# Reading an antibody interface with thioredoxin

The starting design is an antibody Fv modelled against a thioredoxin from Bacteroidota. Its heavy chain (HC) covers the region around the target's cysteine pair, and its light chain (LC) meets the loops alongside. Every structure here is computer-generated, and every effect on binding is predicted from those structures rather than measured.

Target: MKSSFGDIINSDTPVLVDFFADWCGPCKMLAPILKDVKSELGDSIKIVKIDVDKNPSIASKYQVRGVPTMLLFKNGKQLWRQSGVLQKRDIVQIIQSHK

Starting design: VH: EVQLVQSGAEVKKPGSSVKVSCKASGGSFSDSTISWVRQAPGQGLEWMGVITVLVDDINYAQKFQGRVTITADESTSTAYMELSSLRSEDTAVYYCARGSFLLTYGAFEYWGQGTLVTVSS VL: NFMLTQPHSVSESPGKTVTISCTRSSGSIGDRYVQWYQQRPGSAPTTVIYEDSKRPSGVPDRFSGSIDSSSNSASLTISGLKTEDEADYYCQSSERGSPAVVFGGGTKLTVL

Numbering runs sequentially along each chain, without an antibody scheme.

In CDR-H2, HC T52, L54 and V55 gather around target M29, while HC D57 forms a salt bridge with target K28. CDR-H3 lies across target G66, V67 and the stretch from S83 to V85. LC G30, Y33 and D52 engage target R65, and both chains touch target W23.

Each step tests a mutation against the reference, meaning the best design so far, beginning with this one.

## CDR-L1 at the rim

Step 1, LC R32I, weakens the modelled interaction. The arginine only grazes target R65, and the variant cannot be placed reliably, so contacts do not explain the loss. A branched hydrophobic residue may be poorly suited to this polar edge.

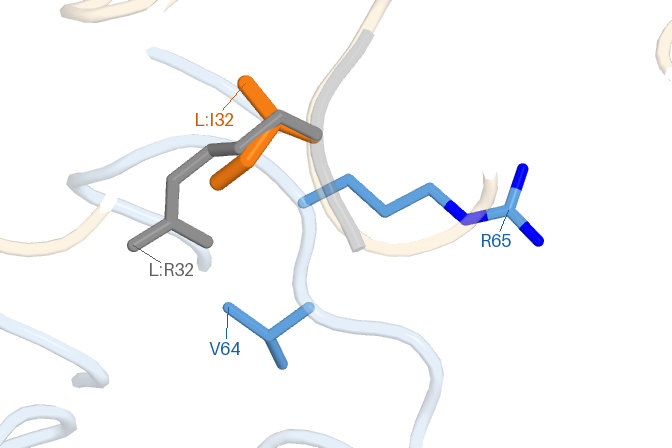
LC R32I near target V64 and R65, with the old side chain gray, the new one orange and target residues blue. Only one of the repeated predictions is pictured each time, with dashes for its possible hydrogen bonds; the text goes by what most predictions agree on, which may be fewer bonds.

## CDR-H2 and the target helix

In step 2, HC T52L makes the predicted interaction much weaker. Threonine nestles against target G25, P26 and M29 at the start of a helix. No dependable pose emerges with leucine, whose extra bulk may prevent such a close approach.

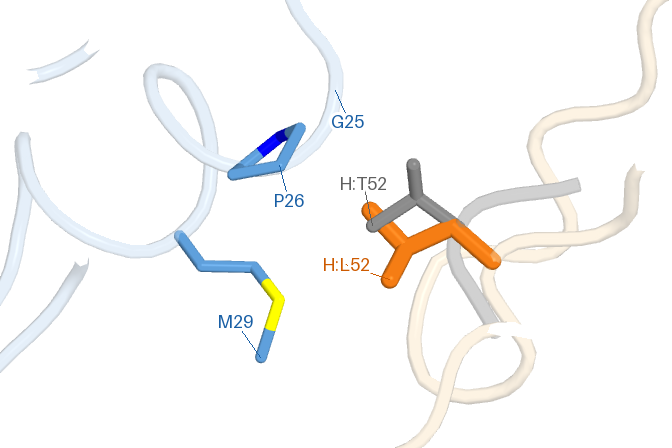
HC T52L beside target G25, P26 and M29.

Step 3 is HC V55N, and modelled binding falls sharply. Valine rests against target K28 and M29, both of which offer nonpolar side-chain surface. The variant's contacts are uncertain, but an amide would probably pay to shed water here without gaining a hydrogen-bond partner.

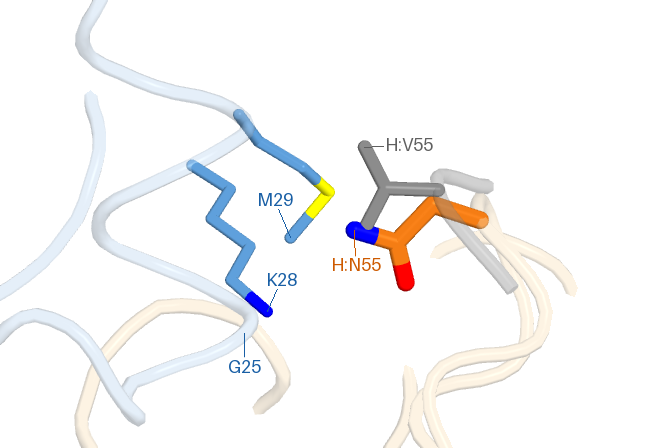
HC V55N with target G25, K28 and M29.

With HC T52Q in step 4, the computed interaction is far weaker. The model cannot say what replaces threonine's contacts with target G25, P26 and M29. Since polar glutamine and nonpolar leucine both fare badly, size or shape seems a likelier cause than polarity alone.

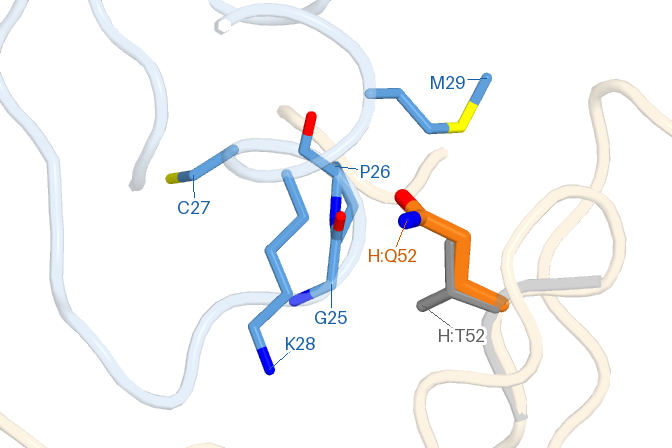
HC T52Q laid onto the reference pose, beside target G25 through M29.

## Around target W23 and the start of the helix

Step 5, HC Y105D, greatly weakens predicted binding. Tyrosine lies against target W23 and G66, whereas the aspartate variant has no trustworthy placement. A short, charged group is probably a poor substitute for a broad ring next to tryptophan.

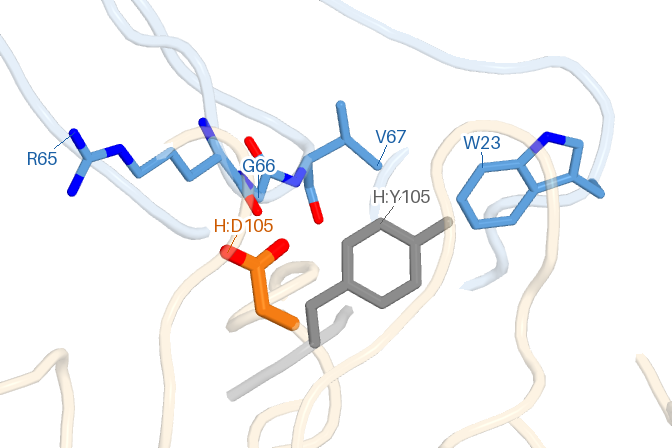
HC Y105D overlaid on the reference pose, with target W23, R65, G66 and V67.

HC T52I, in step 6, leaves the modelled interaction much weaker. Isoleucine shares threonine's beta branching but is larger and lacks the hydroxyl. Its pose is unresolved, yet all three replacements suggest that the space against target G25, P26 and M29 accepts little more than threonine.

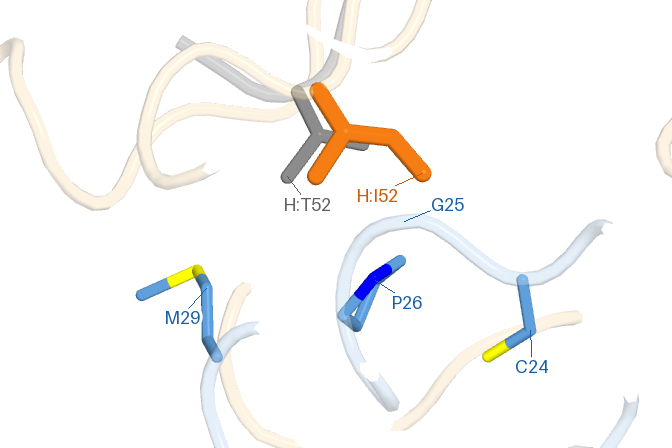
HC T52I placed on the reference pose, near target C24, G25, P26 and M29.

In step 7, LC P99D causes a large drop in predicted binding. Proline leans on target W23, and where aspartate would sit is unclear. Proline rings pair well with aromatic faces and also restrain loops, so the mutation may cost both packing and CDR-L3 shape.

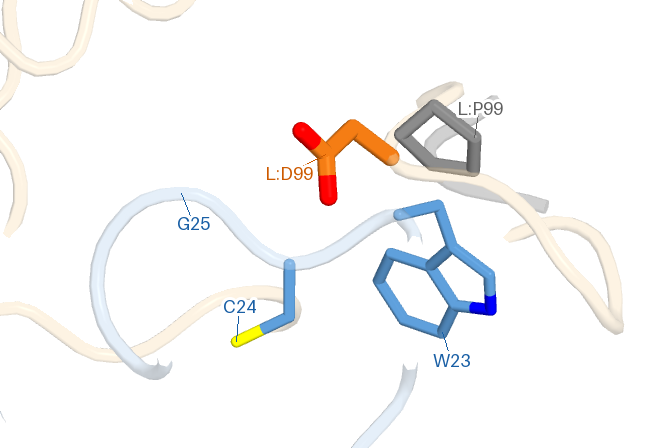
LC P99D next to target W23, C24 and G25.

## The CDR-L1 backbone

Step 8, LC G30S, leaves the modelled interaction about the same. Both residues hydrogen-bond to target R65 through their own backbone, which plausibly explains why a small added side chain matters little. The reference keeps glycine.

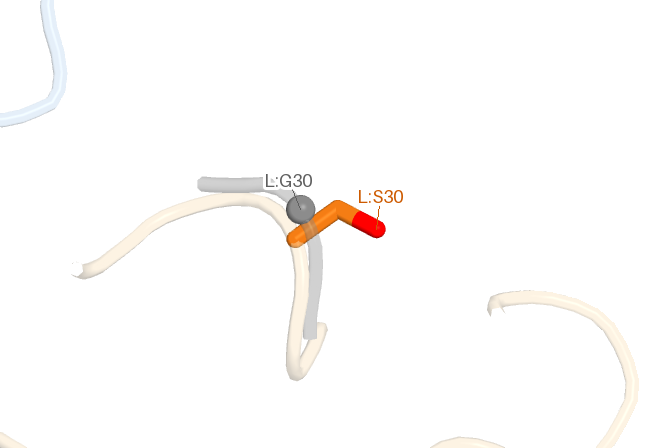
LC G30S, with no target residue near enough to be drawn.

## CDR-H3 and CDR-L3

The computed interaction gets weaker with HC L103Y in step 9. Leucine spans target G66, V67, S83 and G84, while tyrosine retains only G84. Neighbouring HC T104 gains contact with target C24 and P26 and a hydrogen bond to the V67 backbone, but stops packing against V67. The larger ring seems to shift the loop into a poorer fit, and the starting design remains the reference.

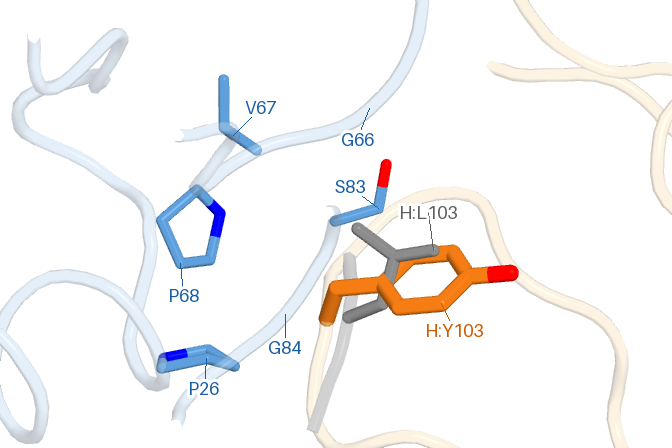
HC L103Y among target P26, G66, V67, P68, S83 and G84.

Step 10, HC L102S, makes the modelled interaction much stronger. Leucine contacts target M29 and V85, whereas serine merely brushes S83 and G84, so the gains appear to lie elsewhere. The backbone hydrogen bond with target V67 passes from HC T104 to HC Y105, HC T104 meets target S83, and LC R32 forms a salt bridge with target D53.

A reasonable inference is that the smaller residue lets CDR-H3 settle into a better register. A side chain can make plausible contacts while hindering its neighbours. This variant becomes the reference.

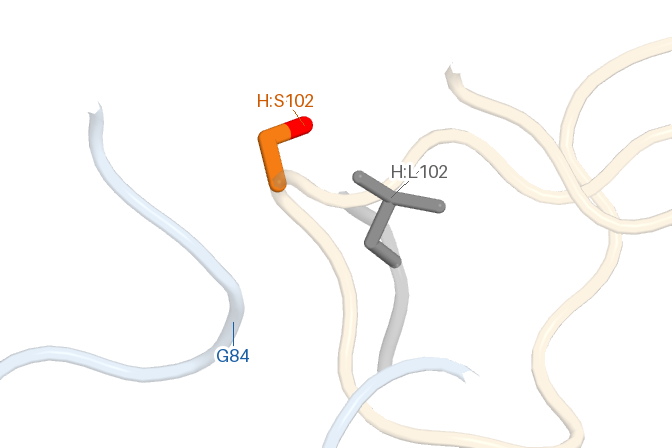
HC L102S near target G84, with the old binder laid onto the new pose.

In step 11, LC S98W weakens predicted binding severely and is set aside. Serine and tryptophan alike make only glancing contact with target W23, so the contacts leave the result unexplained. The large ring may be hard for CDR-L3 to accommodate.

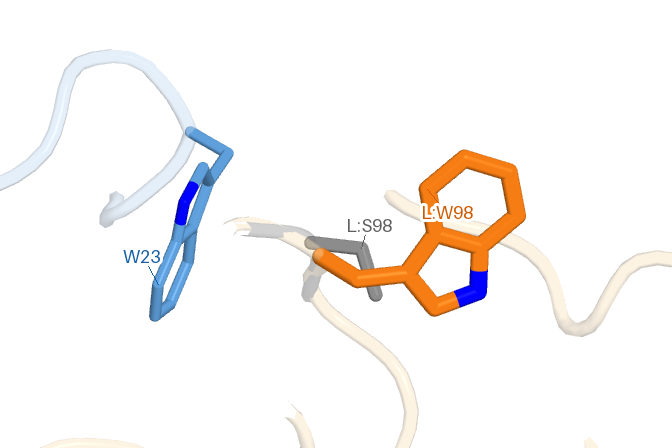
LC S98W beside target W23.

With HC F101V in step 12, the modelled interaction gets stronger. In the reference, phenylalanine sits against target M29 and V85 and shares a backbone hydrogen bond with V85. Valine preserves all of this and also reaches target P26. Elsewhere, LC R96 gains a hydrogen bond to the backbone of target V52, while LC E51 loses one to target S83.

Compact valine may fit this nonpolar patch more closely than a ring does. The mutation joins HC L102S in the reference.

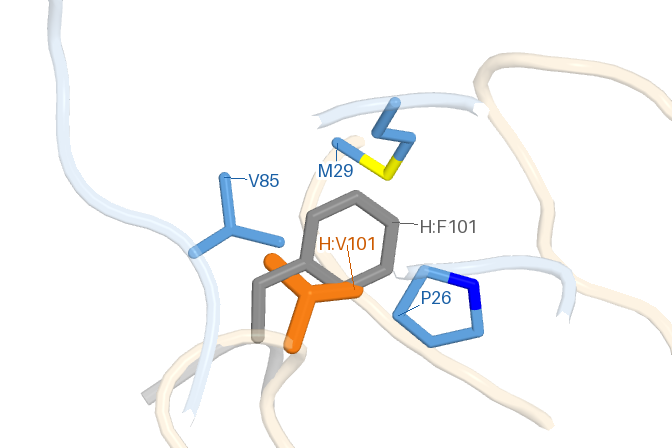
HC F101V against target P26, M29 and V85.

## CDR-L1 side chains near target D53 and R65

Step 13, LC R32K, brings no appreciable change in computed binding, and arginine stays. Lysine gives up the salt bridge with target D53 and just skims R65, while the bond from LC R96 to target V52 also disappears. These polar contacts may therefore contribute little. Together with step 1, this suggests that a long, positively charged residue suits the position even without a specific partner.

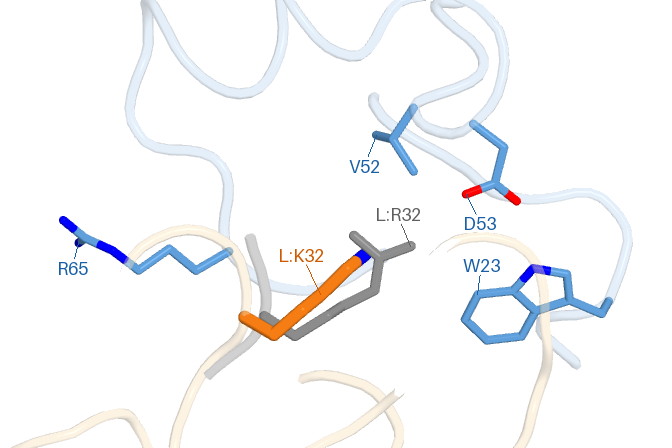
LC R32K with target W23, V52, D53 and R65.

Predicted binding holds roughly steady with LC Y33F in step 14. Either residue lies against target R65 and G66 and makes a backbone hydrogen bond with R65. The hydroxyl thus looks dispensable, though the reference retains tyrosine.

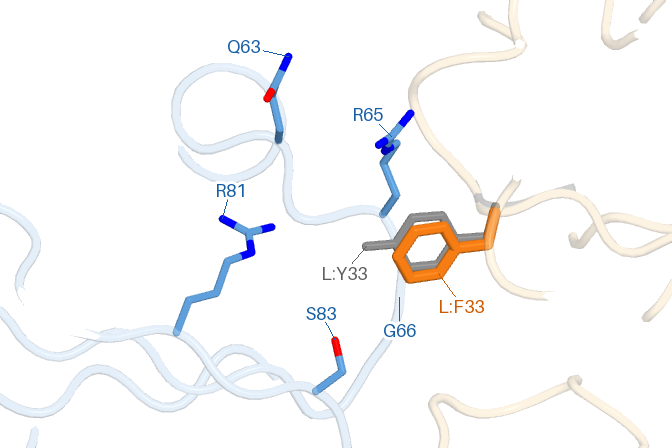
LC Y33F near target Q63, R65, G66, R81 and S83.

## CDR-H2 beside target M29

In step 15, HC V55W makes the modelled interaction far weaker and is not kept. Valine touches target M29, but tryptophan contacts K28 instead, and LC R96 loses its bond to target V52. Read alongside step 3, this suggests that the site needs a side chain that is both nonpolar and compact.

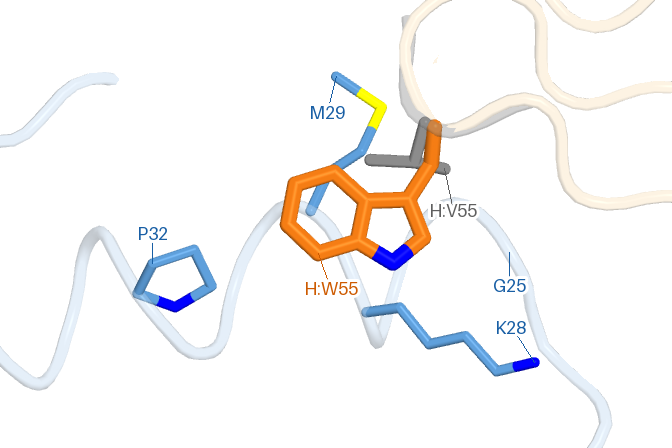
HC V55W beside target G25, K28, M29 and P32.

## The whole interface

The highest-ranked design carries HC F101V + HC L102S, and its predicted interaction is much stronger than that of the starting design.

Final design: VH: EVQLVQSGAEVKKPGSSVKVSCKASGGSFSDSTISWVRQAPGQGLEWMGVITVLVDDINYAQKFQGRVTITADESTSTAYMELSSLRSEDTAVYYCARGSVSLTYGAFEYWGQGTLVTVSS VL: NFMLTQPHSVSESPGKTVTISCTRSSGSIGDRYVQWYQQRPGSAPTTVIYEDSKRPSGVPDRFSGSIDSSSNSASLTISGLKTEDEADYYCQSSERGSPAVVFGGGTKLTVL

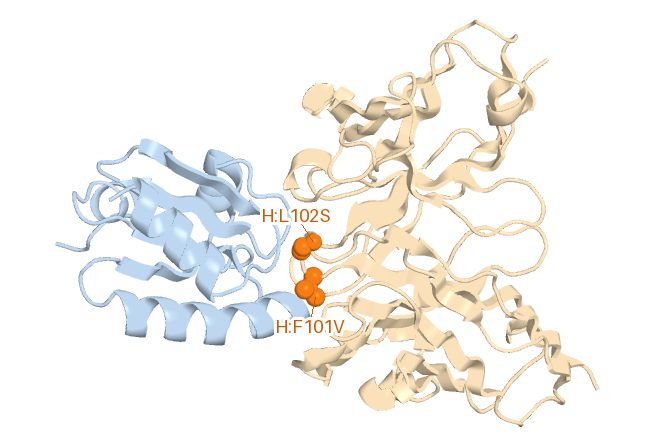
The final complex, with the target pale blue, the binder pale orange and side chains that differ from the start as orange spheres.

The predictions favor compact residues against target G25, P26, M29 and V85: threonine at HC 52 and valine at HC 55 and 101. In CDR-H3, they prefer a small serine at HC 102 and leucine at HC 103, with backbone hydrogen bonds from HC 101 to target V85 and from HC 105 to target V67.

Target W23 is best served by the rings of HC Y105 and LC P99. The area around target R65 appears more forgiving, accepting glycine or serine at LC 30, arginine or lysine at LC 32, and tyrosine or phenylalanine at LC 33.

The models disfavor extra bulk at HC 52, 55 and 103 or LC 98, an amide at HC 55, isoleucine at LC 32, and aspartate in place of either ring beside target W23.